Student: The target is profilin from Streptomyces: MRERWQKFMGQGDDFGDQYQRPGGQWSTKPGDEWQQYMDYYLMGSGAFSSGVILDFEGRTLATSYDIQVTEKEGYLLGALVDEPENLGTRSVRIGGNEYANLGHEVRTLYGSNGFNGFLAAKSRTALVACLYVEGQPRSDASNVLEKFVDFLVKKGL

The starting antibody Fv, with heavy (HC) and light (LC) chains each numbered sequentially, is: VH: EVQLVQSGAEVKKPGASVKVSCKASGYTFTNYVIHWVRQAPGQGLEWIGYINPGSGATTYRRKFQGRVTMTADTSTSTVYMELSSLRSEDTAVYYCARLYHPLSDDKRDYWGQGTLVTVSS VL: DVQVTQSPSSLSASVGDRVTITCRSSQSHSSPLSETVLSWYLHKPGKAPQLLIYETSNRASGVPDRFSGSGSGTDFTLTISSLQPEDFATYYCQQLYNPTLTFGQGTKVEIK

The predicted pose of the binder on its target:
Amino acid sequence: MRERWQKFMGQGDDFGDQYQRPGGQWSTKPGDEWQQYMDYYLMGSGAFSSGVILDFEGRTLATSYDIQVTEKEGYLLGALVDEPENLGTRSVRIGGNEYANLGHEVRTLYGSNGFNGFLAAKSRTALVACLYVEGQPRSDASNVLEKFVDFLVKKGL
Amino acid sequence: EVQLVQSGAEVKKPGASVKVSCKASGYTFTNYVIHWVRQAPGQGLEWIGYINPGSGATTYRRKFQGRVTMTADTSTSTVYMELSSLRSEDTAVYYCARLYHPLSDDKRDYWGQGTLVTVSS
Amino acid sequence: DVQVTQSPSSLSASVGDRVTITCRSSQSHSSPLSETVLSWYLHKPGKAPQLLIYETSNRASGVPDRFSGSGSGTDFTLTISSLQPEDFATYYCQQLYNPTLTFGQGTKVEIK
């Protein structure tokens, strides 16, 4: 179980490799809809530099591949989205990056590290976490994340 | 501001390959997908596929799978579309485009100038 | 694979006429995220396609009020309320579905 856990925790080839091509490029396969939707809808929006879609156990369903979000990071992030308590004294680690100045607005947790930041929100079945950098306004990032999560919820996901 | 500049016209023989380039400027190259669309003489617009230059992920229309390859070079902000095993019916103007995206704030299209590819014996 | 069927394939009209073009989309098996996003394009020879309408009914920047889009489900309509000389072109609907794109076969609007 712990071996499969470590393999599963964002280092695992089994989940990140569904749409691989020679040279690390991805193409569409039937049935790998999470990665396809991340690549086109979420990461193709212009609002984010990096992103990940996780299940509620913190396991990776899709990733932008320029970050490594561990299952532990994902689980703790999901827990904080559910119960956003004591945000003023807390920080969160996402893909090895530390974020503070945490806040919560309805269903969305957010935080910053200088001009960089994150937003994270849950649909019915998934946790979506996105990272923006200097030059990507938080308001645009929030709008895109909210629209994406609304689409997921509308479809029962 | 946002500009997509394509390589020049090409003349090829059947069975050859062609590689069209599309250099992007005026925006963060890795944050937007780039589409390829063609129009053969007397025909309608035909979508070929897209590439996400940040991840390298691609999706091709089924008709072109096996013959098309899209790549990106982030150091030069350039995408490439290579079409192999060319036939006379591949004669067309080929466009790269950063198209309207349903989740993006930018509700505009940006198109390259087009590249004429002629396949003749 | 999603297909879109456009009607008519061509039409002849005079300046000032009301022109209506329809687009019907098919569905293929796909994820819940693959709701139809329907756009309309104008295309003239020697120029890149021009986005007119996005998300069924929203005019793109700089597009005149005489262009309007409507529809739902699988049936969509582009209307030009009063045709102008610069409107003689080929019009395409374009569908985003299961993030693939499909263009209709086009409607050529010719001067009568």

Tutor: Every structure here is predicted, and each judgement about binding is computed from the modelled interface rather than measured.

Student: What does HC A57R/LC H29S do?

Tutor: It is expected to help, and becomes the reference. In CDR-H2, alanine simply rests against target D39, while arginine forms a salt bridge with it and reaches target Q35 as the pose shifts. Neither residue at LC 29 makes a lasting contact, but this variant alone cannot separate the substitutions.

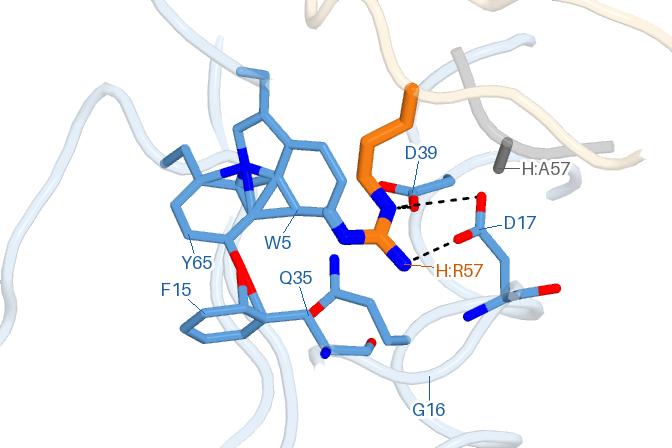
HC A57R near target Q35 and D39, with the old side chain gray, the new one orange and target residues blue. Throughout, dashed lines are the polar contacts of just the one model drawn; some don't hold up in repeat predictions, and the text doesn't count them.

Student: And HC R57A, keeping LC S29?

Tutor: Predicted binding is greatly reduced. The salt bridge and the contact with target Q35 disappear, leaving alanine just grazing target D39. This isolates the arginine's contribution, probably its reach and positive charge, so it stays.

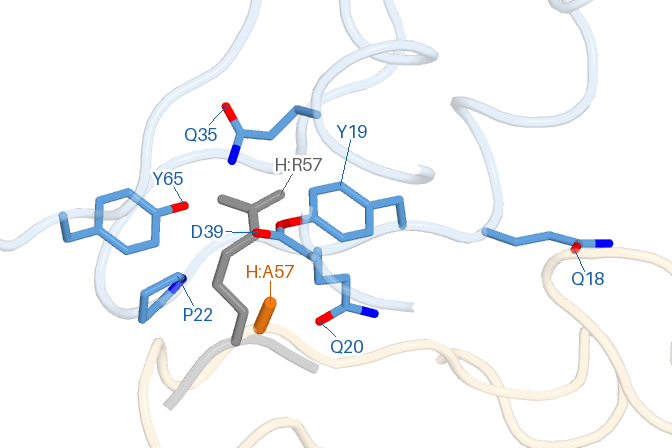
HC R57A with target Q35, D39 and Y65.

Student: What about HC H101N, in CDR-H3?

Tutor: The predicted effect is strongly positive, making this the reference. Histidine lies against target Y40, Y41, G44 and S45 but hydrogen bonds only to the backbone of Y40. Asparagine bonds to the backbones of Y40, Y41 and G44 and still touches S45, so its compact amide seems to suit this helix end. The pose also adjusts, pairing HC D105 with target K147 in a salt bridge and bringing HC R57 against target W26.

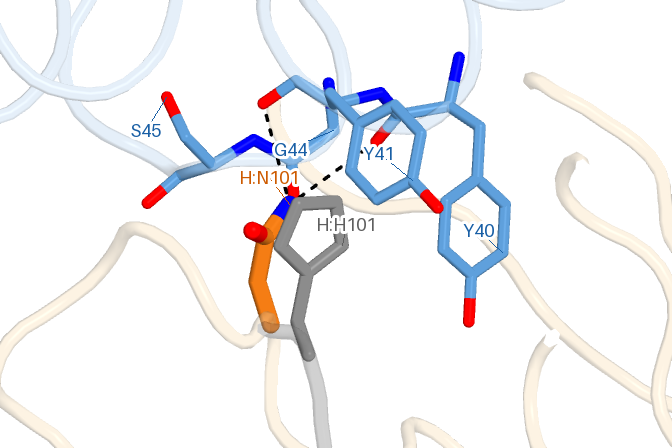
HC H101N among target Y40, Y41, G44 and S45.

Student: How does LC N98Y fare?

Tutor: It is predicted to impair binding. This CDR-L3 position trades a hydrogen bond to target Y37 for one to the backbone of target Q36, plus broad packing along that helix. However, the pose moves, and target Y40 loses its hydrogen bond with HC H35 and its contact with LC P99. Those losses may outweigh the gains.

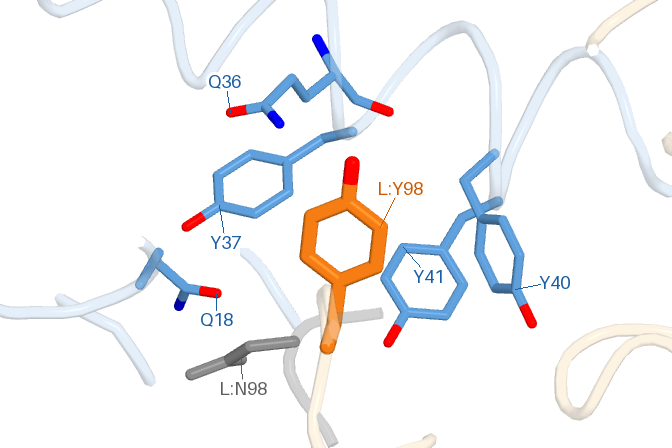
LC N98Y near target Q36, Y37 and Y40, with the old binder overlaid on the new pose.

Student: What happens with HC S55F/LC L101A?

Tutor: Predicted binding is essentially unchanged, and neither substitution is kept. Serine only brushes target D39 and Y65, whereas phenylalanine lies against target M43 and S64. LC 101 loses a marginal contact with target Y40. The two effects could be small or could cancel.

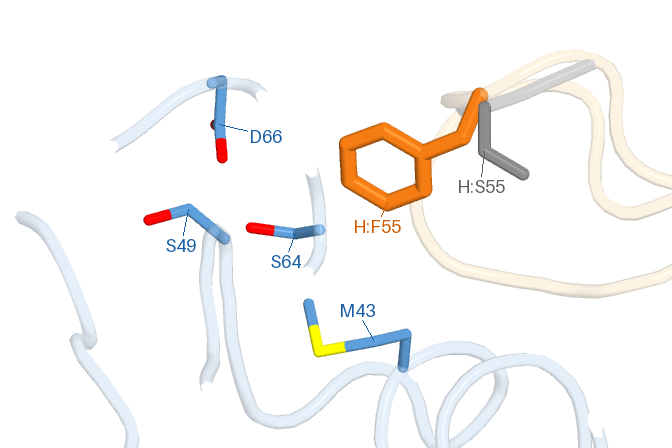
HC S55F near target M43 and S64, with the old binder overlaid on the new pose.

Student: And LC N98D?

Tutor: Predicted binding is improved, and this becomes the reference. The hydrogen bond to target Y37 gives way to a salt bridge with target K155. Unlike tyrosine, aspartate offers a complementary charge without extra bulk, which plausibly explains the difference.

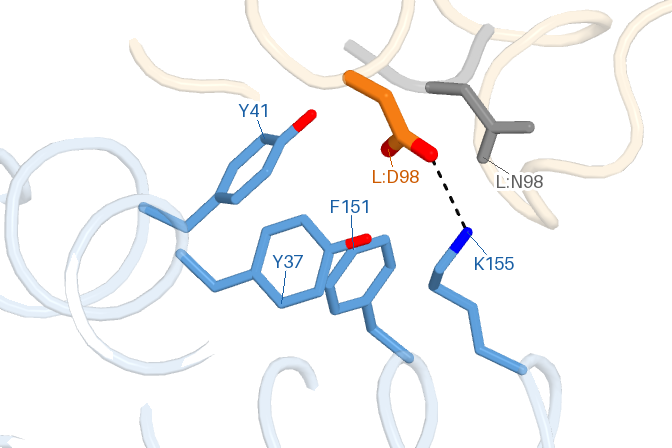
LC N98D with target Y37 and K155.

Student: What does LC L101K do?

Tutor: It is expected to hurt badly. The leucine has no persistent target contact, yet with lysine the complex cannot be placed reliably. Contacts do not explain this, though a charge here might disturb packing between the antibody's chains.

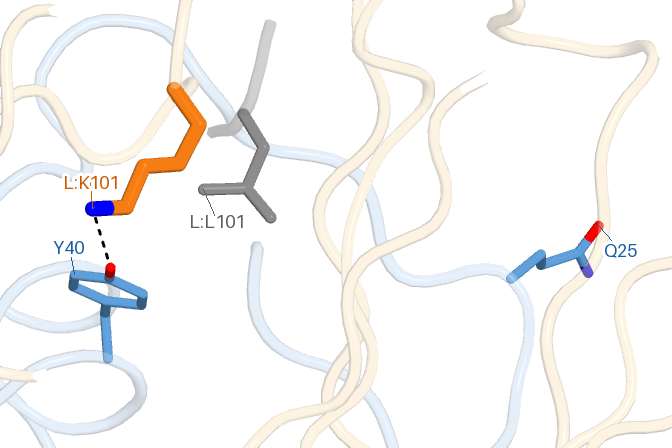
LC L101K with target Q25 and Y40.

Student: What about HC N101E?

Tutor: The predicted effect is strongly negative. No dependable pose emerges, so the new contacts are unknown. Glutamate is longer than asparagine and its charged side chain cannot donate hydrogen bonds, probably making it a poor partner for the backbone of target Y40, Y41 and G44.

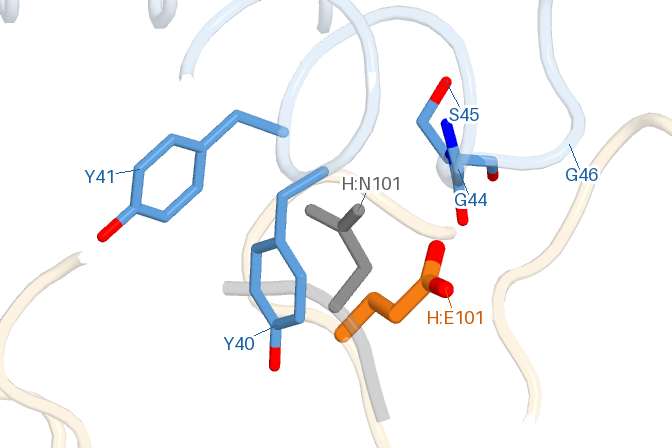
HC N101E overlaid on the earlier pose, beside target Y40, Y41 and G44.

Student: And HC Y50K?

Tutor: That variant is far less likely to bind, by the model. The CDR-H2 tyrosine sits against target Y40, and with lysine the binding arrangement becomes uncertain. A flexible, charged chain presumably cannot replace that aromatic surface.

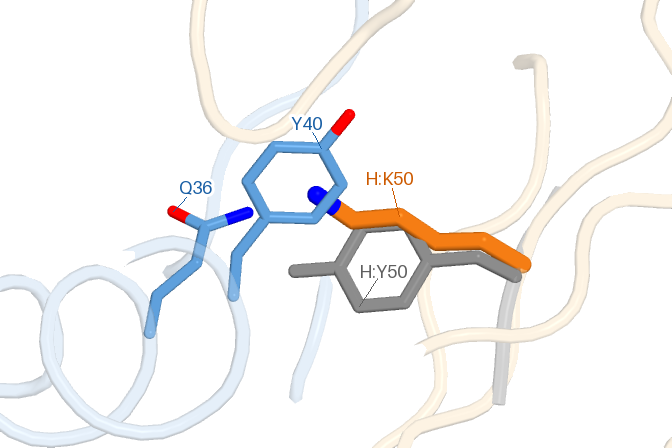
HC Y50K overlaid on the earlier pose, beside target Q36 and Y40.

Student: How does LC L96F compare with the reference?

Tutor: Predicted binding is sharply reduced. Both side chains touch target Y40 and Y41, but with phenylalanine the pose shifts, separating LC P99 from target Y41 and LC L33 from target F151. The ring may be too bulky to let its neighbours settle.

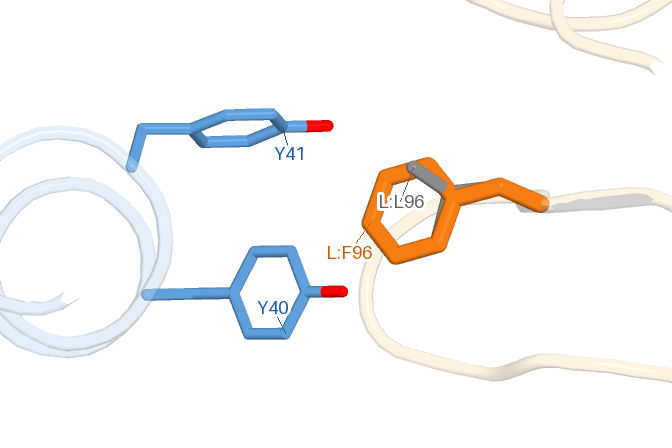
LC L96F at target Y40 and Y41, with the old binder overlaid on the new pose.

Student: And LC L96E?

Tutor: The predicted effect is neutral, so leucine stays. Glutamate gives up target Y40 but touches and hydrogen bonds to target Y41, perhaps an even trade. LC L33 leaves target F151 here too, so that loss alone is unlikely to explain the phenylalanine result.

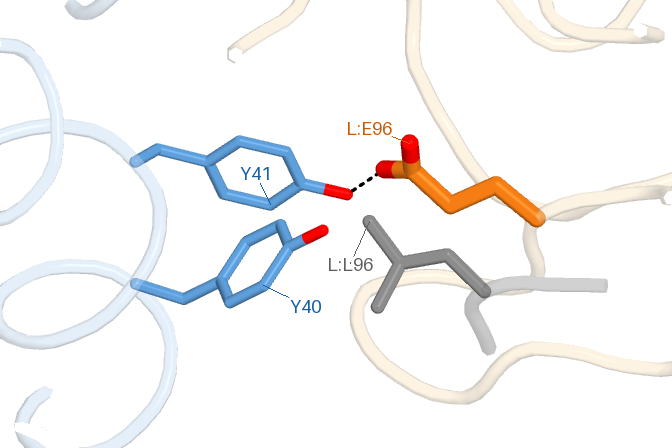
LC L96E beside target Y40 and Y41.

Student: What does HC S55K do?

Tutor: It is expected to hurt. Lysine settles against target Y65, which serine only skims, but forms no salt bridge with nearby target D39. Elsewhere, HC D105 comes close to the similarly charged target D140. The contacts offer no clear cause.

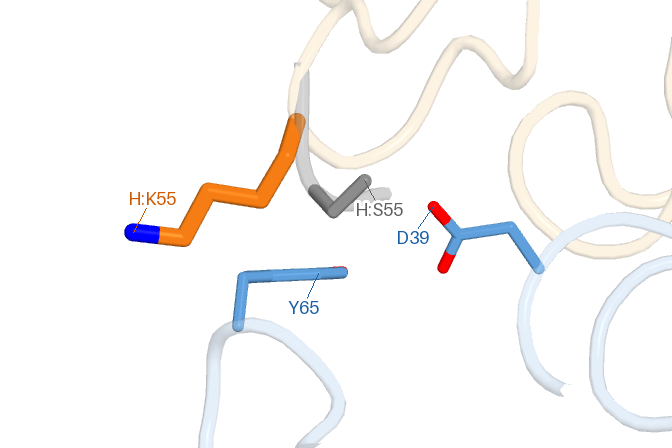
HC S55K with target D39 and Y65.

Student: What about HC Y32F, in CDR-H1?

Tutor: Predicted binding stays about level, and the reference stands. Either ring lies against target S45 and G46, suggesting that the hydroxyl adds little.

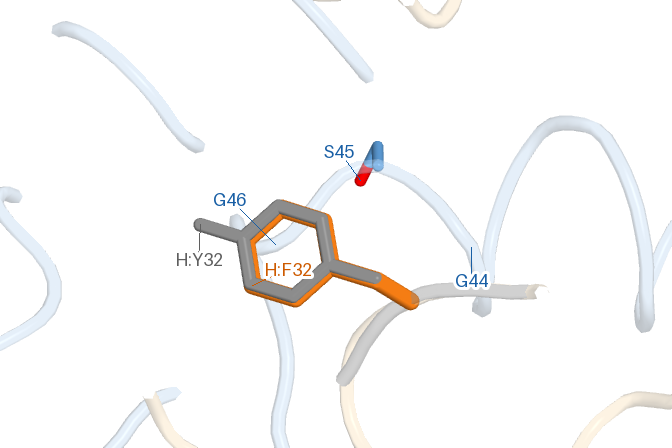
HC Y32F near target S45 and G46, with the old binder overlaid on the new pose.

Student: And HC N52L?

Tutor: It is expected to make little difference and is not kept. Leucine loses the hydrogen bond to the backbone of target D39, but still touches that residue and adds target M43. Hydrophobic packing may compensate for the lost bond.

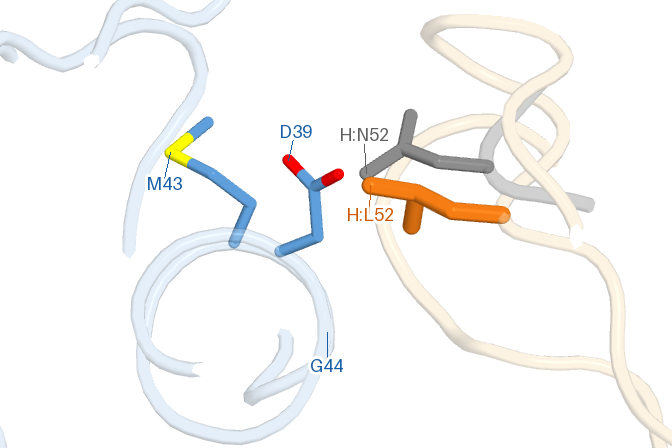
HC N52L beside target D39 and M43.

Student: How does HC T58A fare?

Tutor: It is about as likely to bind, by the model, so threonine remains. Neither residue holds a consistent target contact. As the pose moves, HC S55 gains a hydrogen bond to target D39, while HC R57 loses its packing there and LC L33 leaves target F151.

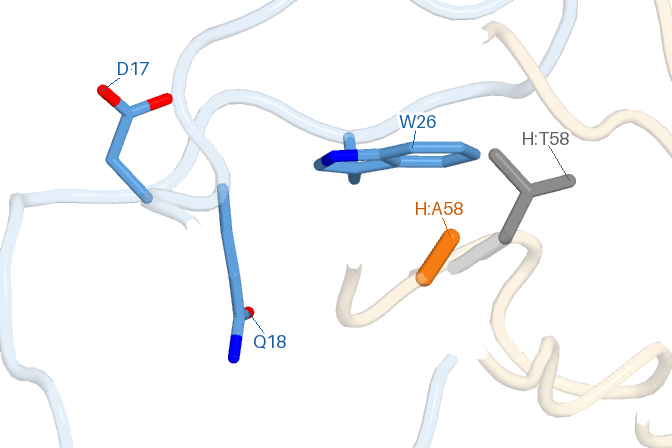
HC T58A with target D17, Q18 and W26.

Student: What happens with HC R57H?

Tutor: It is predicted to impair binding. Histidine touches target W26, Q35 and D39 and hydrogen bonds to Q35 and D39, but the salt bridge is gone. Together with the alanine result, this suggests that charge pairing matters more here than added contact.

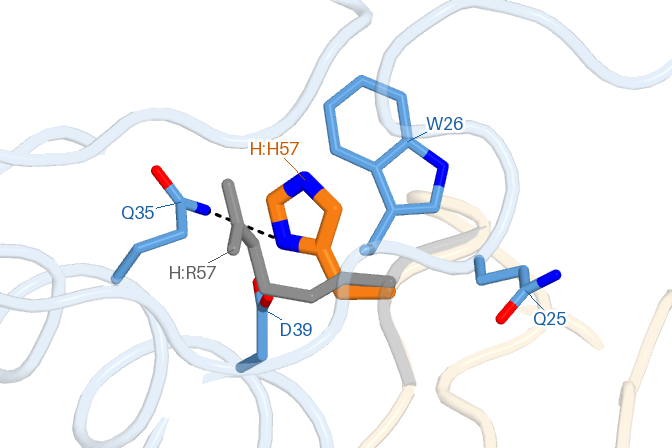
HC R57H near target W26, Q35 and D39, with the old binder overlaid on the new pose.

Student: And HC N101Q/L103A?

Tutor: The predicted effect is strongly negative, and no trustworthy pose remains. Glutamine's extra length may misplace the amide that bonds to the target backbone, while alanine removes most of a side chain that nestles against target Y41, V144, K147 and F148. Either or both could be responsible.

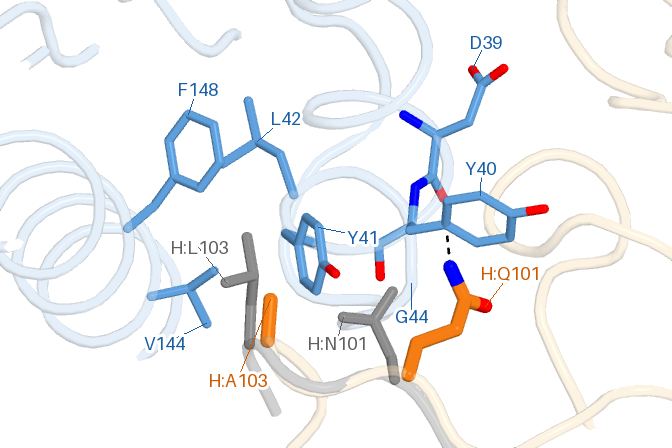
HC N101Q/L103A with target Y40, Y41, G44, V144 and F148.

Student: Which design ranks highest overall?

Tutor: The one carrying HC A57R/H101N and LC H29S/N98D, whose predicted binding is greatly improved over the start: VH: EVQLVQSGAEVKKPGASVKVSCKASGYTFTNYVIHWVRQAPGQGLEWIGYINPGSGRTTYRRKFQGRVTMTADTSTSTVYMELSSLRSEDTAVYYCARLYNPLSDDKRDYWGQGTLVTVSS VL: DVQVTQSPSSLSASVGDRVTITCRSSQSSSSPLSETVLSWYLHKPGKAPQLLIYETSNRASGVPDRFSGSGSGTDFTLTISSLQPEDFATYYCQQLYDPTLTFGQGTKVEIK

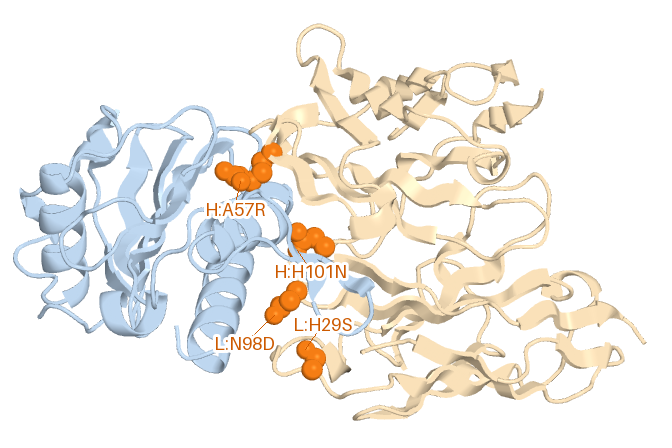
The final complex, with the target pale blue, the binder pale orange and side chains that differ from the start as orange spheres.

Student: So what does this target want from a binder?

Tutor: The predictions favor a close fit around target Y40 and Y41, flanked by charge pairs. That means a short amide, asparagine, at HC 101 for the target backbone, arginine at HC 57 for target D39, and aspartate at LC 98 for target K155. They also favor keeping aromatic HC Y50 against target Y40. HC H35, L103 and D105 and LC P99 support the modelled interface, though none is varied alone.

HC 32, 52 and 58 tolerate the substitutions tried, and LC 96 accepts leucine or glutamate. The predictions disfavor rings at LC 96 and 98, lysine at HC 50, HC 55 or LC 101, glutamate at HC 101, and giving up the salt bridge to target D39.